The starting design is a helical minibinder of 94 residues, and the model finds no dependable way to seat it on its target, a STAS domain-containing protein. Every structure and outcome here is computed by a structure prediction model, not measured in a lab.

Target: MKIPILRLGNILLASIQVDLTDQDALEFQSDMLRMVTETDASGVVIDITALDVVDSFLAQTFNDIATMVQLLGAEVVLCGMQPAVAVTLVEMGRQLVGVETALNLDRGMEKINLRLKARQGSAPKEDRDDG

Starting design: SELEEEIRKKLENASHEELVEEFKELLKSEDKLEEAAIVLFVIMERAFEDPELRKAFLKKFKKMRKEAKTEEERKKLARVRAMVVKRYFEQQNQ

The predicted pose of the binder on its target:
Amino acid sequence: MKIPILRLGNILLASIQVDLTDQDALEFQSDMLRMVTETDASGVVIDITALDVVDSFLAQTFNDIATMVQLLGAEVVLCGMQPAVAVTLVEMGRQLVGVETALNLDRGMEKINLRLKARQGSAPKEDRDDG
Amino acid sequence: SELEEEIRKKLENASHEELVEEFKELLKSEDKLEEAAIVLFVIMERAFEDPELRKAFLKKFKKMRKEAKTEEERKKLARVRAMVVKRYFEQQNQ
């Protein structure tokens, strides 16, 4: 099964609506990383609201995508993470280091847009100084 | 490639801090972007394998991105990003 990746300006959005096989997860990783490069994306939002269980392979796939995207200079937001999924990620030792999370897609899109504005140096009031 | 092998040998015992500094130095020169991409690829390999190194690398890269404010610096990083992702998929197809 192929997960659609939508381009919304310089943001890539994927909503994972079904359980993924290991093959599907690898394909998703490959597709996401190619699209980040091809579109010169500045941000990635992954909505996992529909996932109530995450196995170790999918958890590692999320960590790998997040790590690669951030090291390459783009922002990542993971939204809709259910409590059971969050516990699974911690228990597997695959911490989502440096990944922003959000309650749902609306909040995730808000957060990614805010982070991209901060990178441009147009940070009106709410911003935090990371230095 | 011979360039990649040479760089890996030079950096085989480098600390995470030394890798990041080498990457930053290489990014300063338009002529060295391929070398920068190879160093960044080495960083990514280590970050994949070790969660503690991943944390350290991400912290350093967040700081580096705050320091890279010019359009030129951002364009060089984008080129290096494309080289790294292309190299990653070439490795996965073997």

Mutations are always in the binder, and each design is made from, and compared with, the best design so far.

## Design 1

After R81->M, how well does this binder bind?

Prediction: Probably less well than before. Methionine removes a positive charge from helix 5, but neither version docks convincingly, so contacts cannot explain the drop.

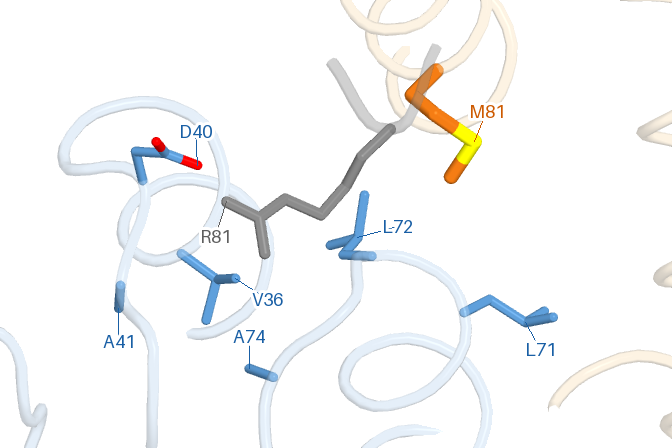
R81->M near target D40, L71 and L72, with the old side chain gray, the new one orange and target residues blue. Throughout, dashed lines are the polar contacts of just the one model drawn; only those that persist from model to model count as bonds in the text.

## Design 2

Is the R81->F variant a tighter or a looser binder?

Prediction: Looser. An aromatic ring also fails to improve on arginine, and the binder's placement remains uncertain.

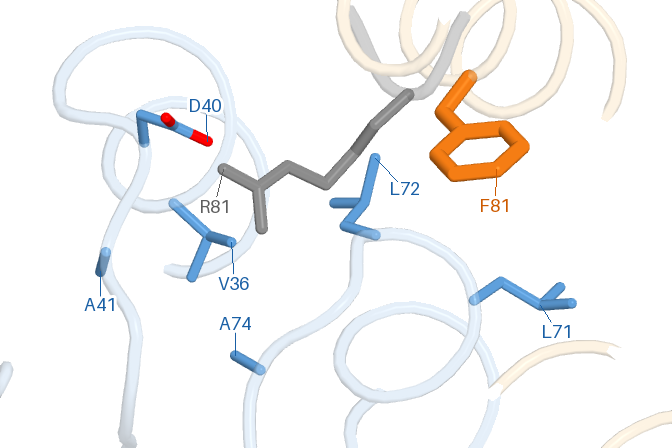
R81->F with target D40, L71 and L72.

## Design 3

How does V85->I change affinity for the target?

Prediction: It probably lowers it. Isoleucine adds a carbon to helix 5, with no trustworthy interface to show why that hurts.

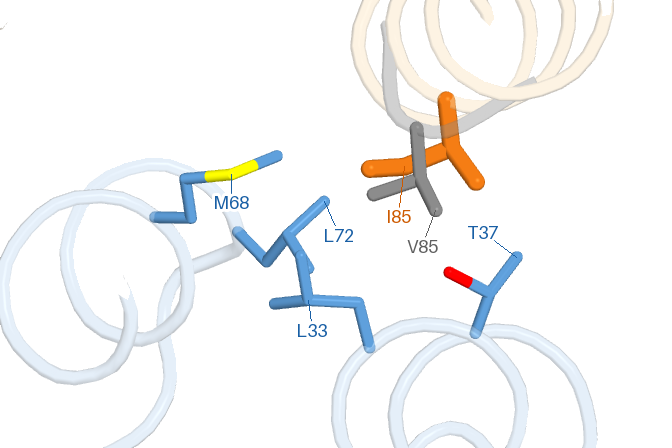
V85->I with target L33, T37, M68 and L72.

## Design 4

After M44->G, L58->V and A82->L, how well does the binder bind?

Prediction: Probably less well. Side chains shrink in helices 3 and 4 and one grows in helix 5. The pose stays unresolved, and no single mutation can be blamed.

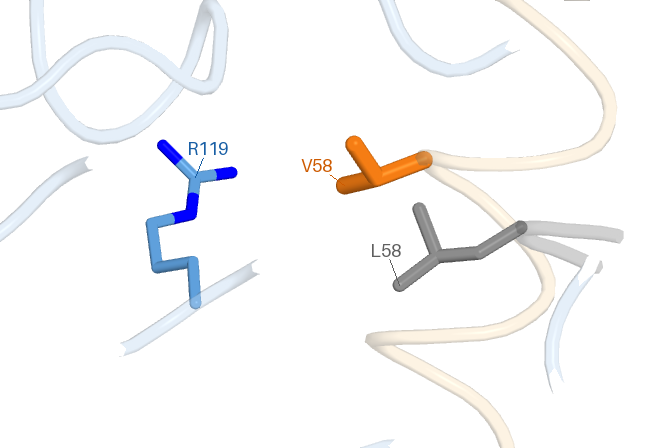
L58->V with target R119, the old binder overlaid on the new pose.

## Design 5

Do F41->L, F48->L and A82->G make a tighter or a looser binder?

Prediction: Far tighter, and the binder now has a defined pose. In helix 3, L48 rests against the target's helical D64, T67 and M68, while L41 makes no lasting target contact. G82, in helix 5, just grazes target T37.

All three side chains shrink, which may let the helices settle against the target, though the credit cannot be divided. This becomes the best design so far, and all three mutations carry forward.

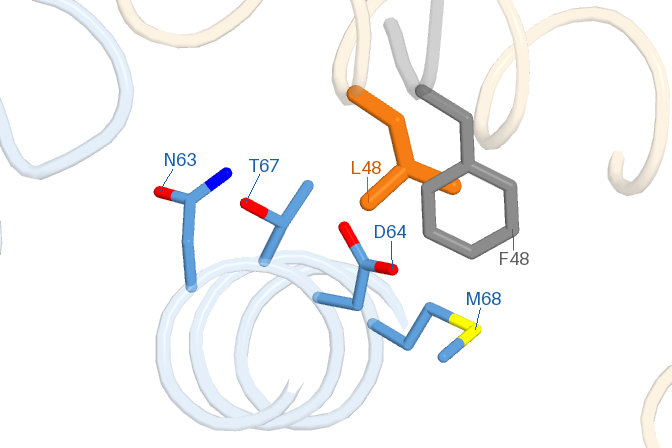
F48->L with target D64, T67 and M68.

## Design 6

How do I43->E, F61->M and F89->L change affinity?

Prediction: They probably lower it sharply, and the defined pose is lost. Previously, binder I43 brushed target L71, F61 lay against it, and F89 covered target Q29, S30 and L33. Adding a charge near a leucine while removing both rings plausibly undermines this nonpolar packing.

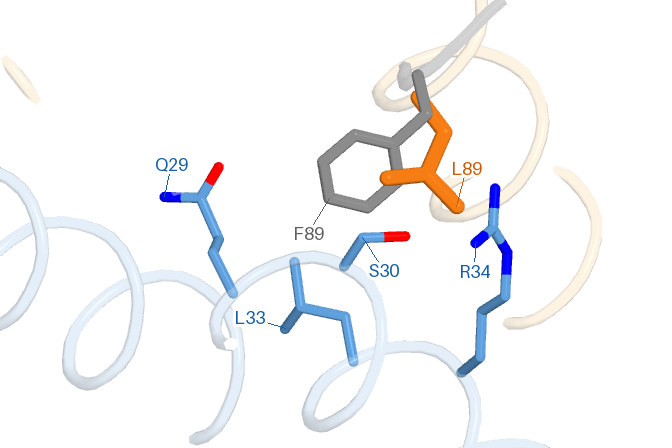
F89->L with target Q29, S30 and L33, the variant overlaid on the earlier pose.

## Design 7

After A47->P, R65->K and F89->I, how well does the binder bind?

Prediction: Probably much less well, with no reliable docking. Binder A47 had lightly touched target T67 and L71, and R65 lay against target R119. Proline may distort helix 3, lysine retains the like-charge pairing, and the F89 ring is gone again. Any of these could contribute.

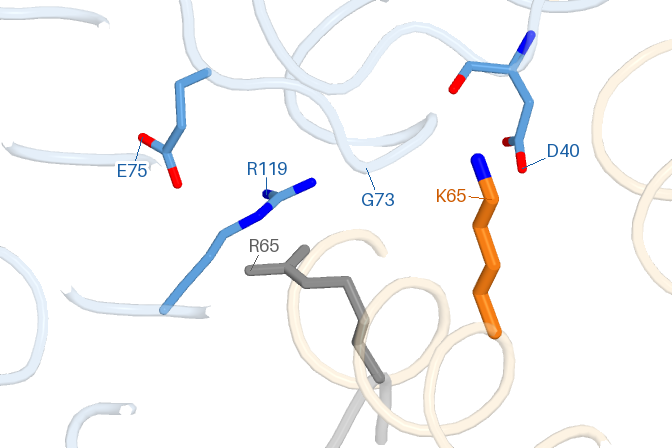
R65->K with target E75 and R119, the variant overlaid on the earlier pose.

## Design 8

Is the A47->L variant tighter or looser?

Prediction: Looser. Leucine turns alanine's light touch on target T67 and L71 into fuller packing. Binder R54 also gains a salt bridge to target D64 and a hydrogen bond to the N63 backbone. These gains do not explain the decline; perhaps there is little room for bulk at position 47.

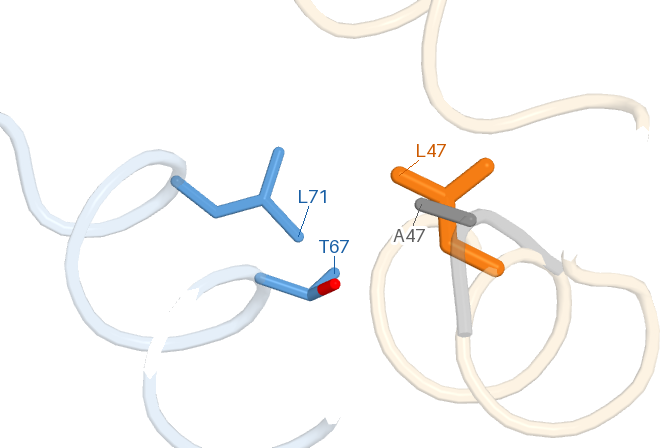
A47->L with target T67 and L71.

## Design 9

How does R54->V change affinity?

Prediction: It probably raises it greatly. In helix 4, arginine lay against target T67 and hydrogen-bonded to N63, T67 and the Q95 backbone. Valine gives up those bonds, stays against T67 and adds contact with V97, in a target loop.

A compact nonpolar group seems to suit this spot better than a long, charged one that is costly to immobilize and strip of water. This is now the best design so far, and V54 carries forward.

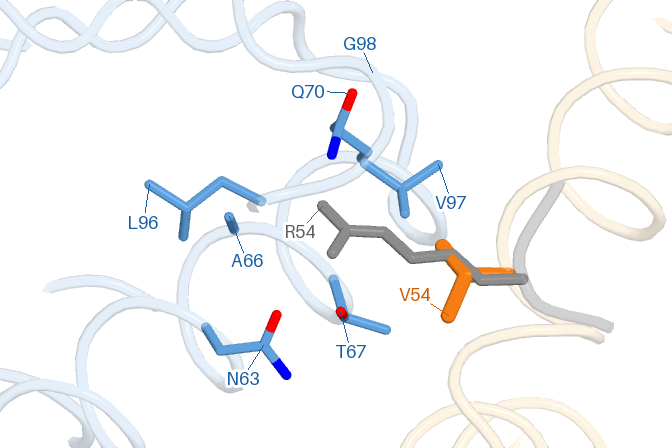
R54->V with target N63, T67 and V97.

## Design 10

After A47->W, K66->S and R81->I, how well does the binder bind?

Prediction: Probably far less well, and in a different pose. Position 47 leaves target T67 and L71, its tryptophan meeting L33 and M68 instead. Binder K66 had skimmed target S122, and R81 had leaned on L72 and hydrogen-bonded to its backbone; neither replacement keeps a stable contact. Added bulk or the lost bond could be responsible.

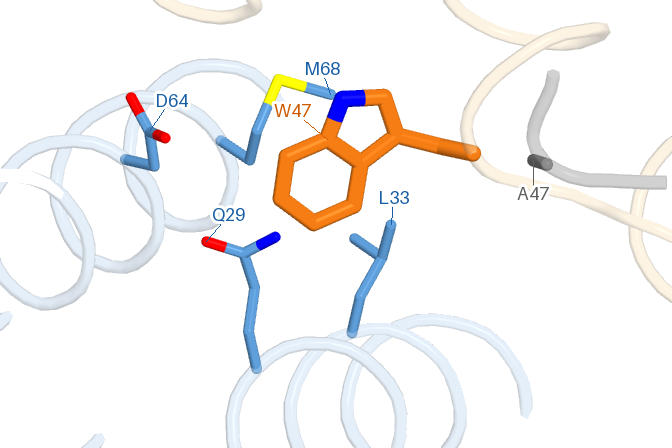
A47->W with target L33 and M68, the old binder overlaid on the new pose.

## Design 11

Is the E71->K variant tighter or looser?

Prediction: Neither; affinity is about the same. This helix 5 position has no persistent target contact with either charge. Binder Y88 loses touch with target L33, at no apparent cost. The mutation is not kept.

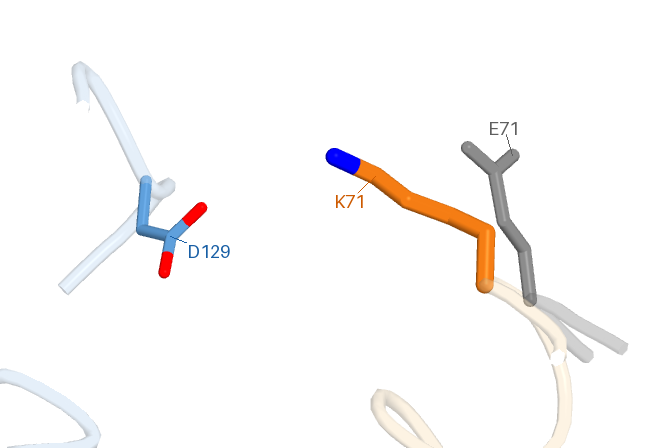
E71->K with target D129.

## Design 12

How does E2->P change affinity?

Prediction: It probably leaves it unchanged. Neither residue engages the target, and the start of helix 1 is a place where proline is usually tolerated. E2 stays.

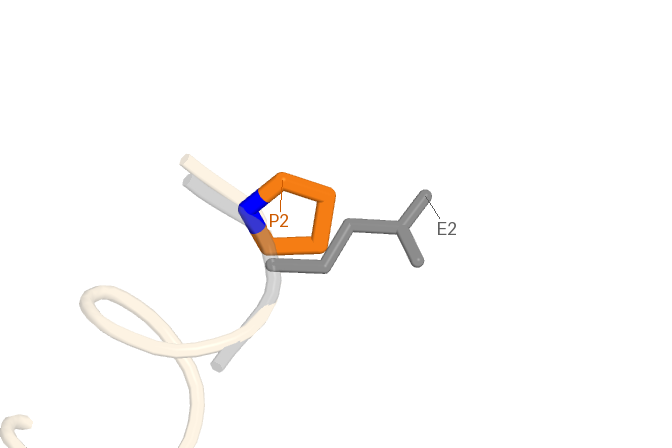
E2->P, with no target residue close enough to draw.

## Design 13

After K55->N, F57->R and V85->L, how well does the binder bind?

Prediction: Probably much less well, and its placement becomes uncertain. Binder K55 lay along target V97, F57 grazed L71, and V85 nestled among L33, R34, T37 and L72. A shorter polar residue, a new charge or a bulkier leucine could each disturb these fits.

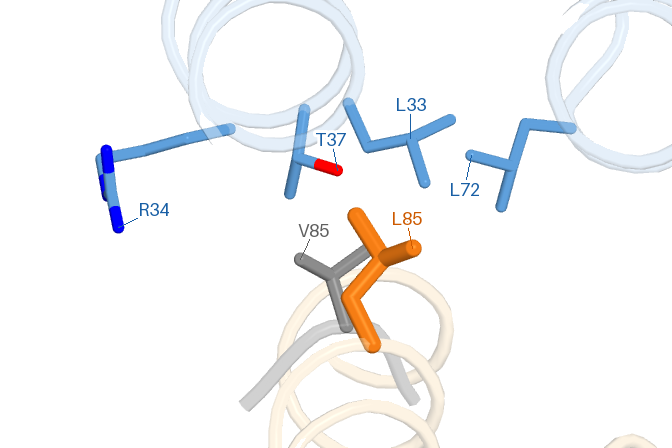
V85->L with target L33, R34, T37 and L72.

## Design 14

Does R81->F, in this newer background, make a tighter or a looser binder?

Prediction: Far looser, with no settled pose. Arginine both rests on target L72 and donates a hydrogen bond to its backbone. Phenylalanine's side chain cannot make that bond, nor can the methionine or isoleucine tried earlier, which suggests that a polar anchor matters here.

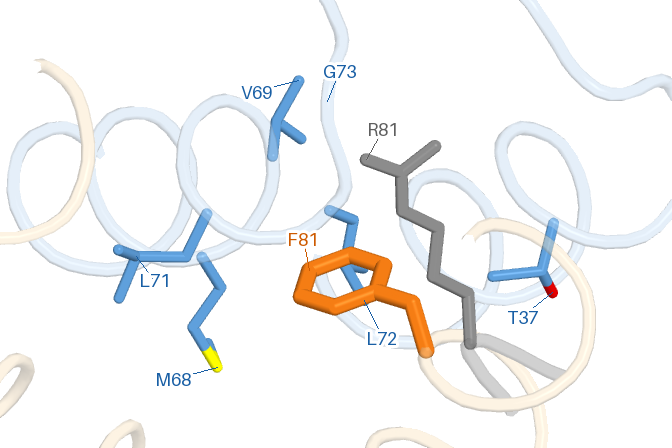
R81->F with target L71, L72 and G73, the variant overlaid on the earlier pose.

## Design 15

How does L48->F change affinity?

Prediction: It probably lowers it sharply. The restored phenylalanine meets the same target D64, T67 and M68. Binder Y88 loses target L33, but that happened harmlessly in design 11, so contacts alone do not explain the fall. The rigid ring may fit less well, suggesting that F48->L contributed to the gain in design 5.

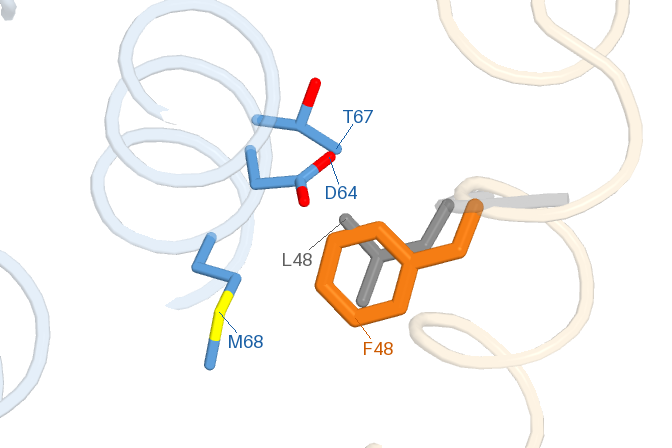
L48->F with target D64, T67 and M68.

## Design 16

After F61->R, how well does the binder bind?

Prediction: Probably about as well as before. Phenylalanine's packing against target L71 gives way to arginine's glancing contact with Q70 and G73. The pose shifts, and binder V54 loses target T67 while L58 loses L71. Binder F57 now presses on L71, perhaps compensating. F61 is retained.

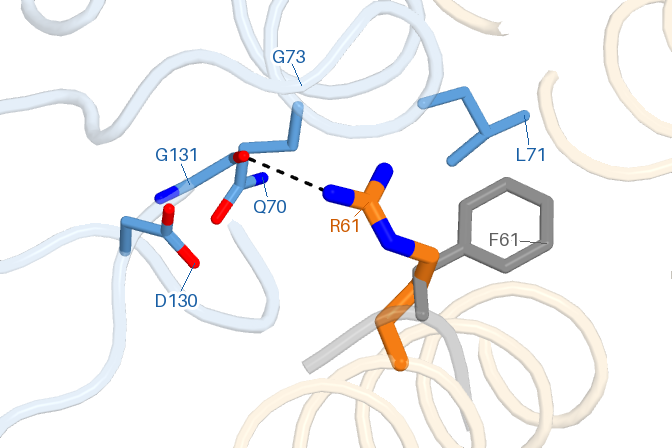
F61->R with target Q70, L71 and G73.

## Design 17

Do L58->Y, R65->N and V85->I make a tighter or a looser binder?

Prediction: Far looser. At binder position 58, tyrosine keeps target Q70 but trades L71 for a hydrogen bond to E75, on a strand. N65 removes the like-charge pairing with target R119, only brushing it and G73. I85 keeps valine's partners, target L33, R34, T37 and L72. Lost L71 packing or crowding at position 85 may outweigh the polar gains.

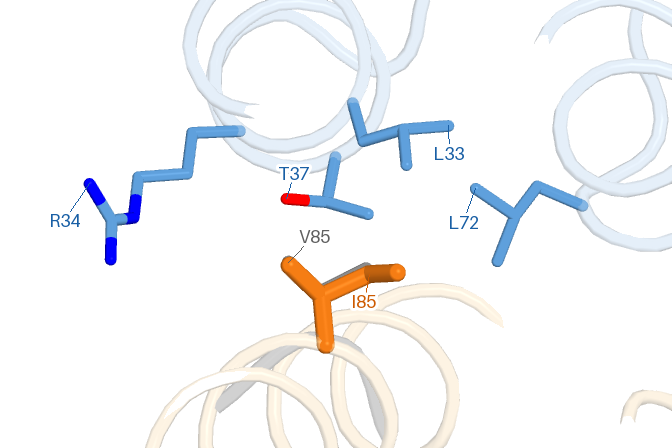
V85->I with target L33, R34, T37 and L72.

## What the target wants

The best overall is design 9, carrying F41->L, F48->L, R54->V and A82->G. It has a confidently modelled interface and is predicted to bind far better than the start.

Final design: SELEEEIRKKLENASHEELVEEFKELLKSEDKLEEAAIVLLVIMERALEDPELVKAFLKKFKKMRKEAKTEEERKKLARVRGMVVKRYFEQQNQ

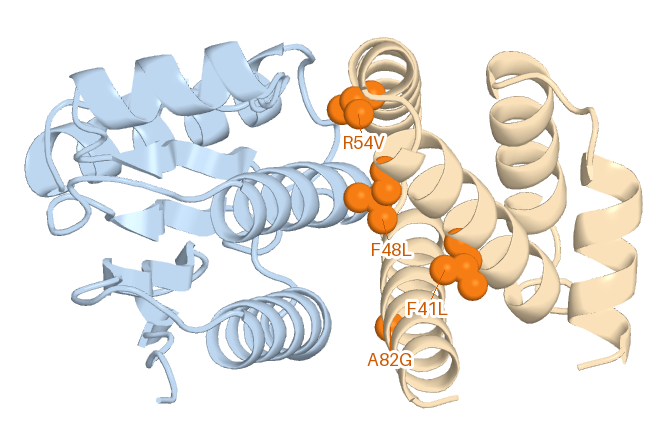
The final complex, with the target pale blue, the binder pale orange and side chains that differ from the start as orange spheres.

The predictions favor nonpolar coverage of the target's helical T67, M68, L71 and L72 and nearby L33. From binder helix 3, M44 meets target M68 and L71, and L48 meets D64, T67 and M68. From helix 4, V54 and K55 reach target V97, while L58 and F61 cover L71. From helix 5, V85, Y88 and F89 surround target L33, and R81 holds the L72 backbone.

Single mutations give the clearest guidance: leucine over phenylalanine at binder position 48, compact valine at 54, small alanine at 47 and hydrogen-bonding arginine at 81. Valine at 85 also looks preferable to larger residues. An aromatic at 89 is supported only by combined mutations, while position 61 tolerates arginine.

The predictions argue against adding bulk at 47, 48 or 85, making 81 nonpolar, or assuming that an extra hydrogen bond or salt bridge makes up for a poorer fit.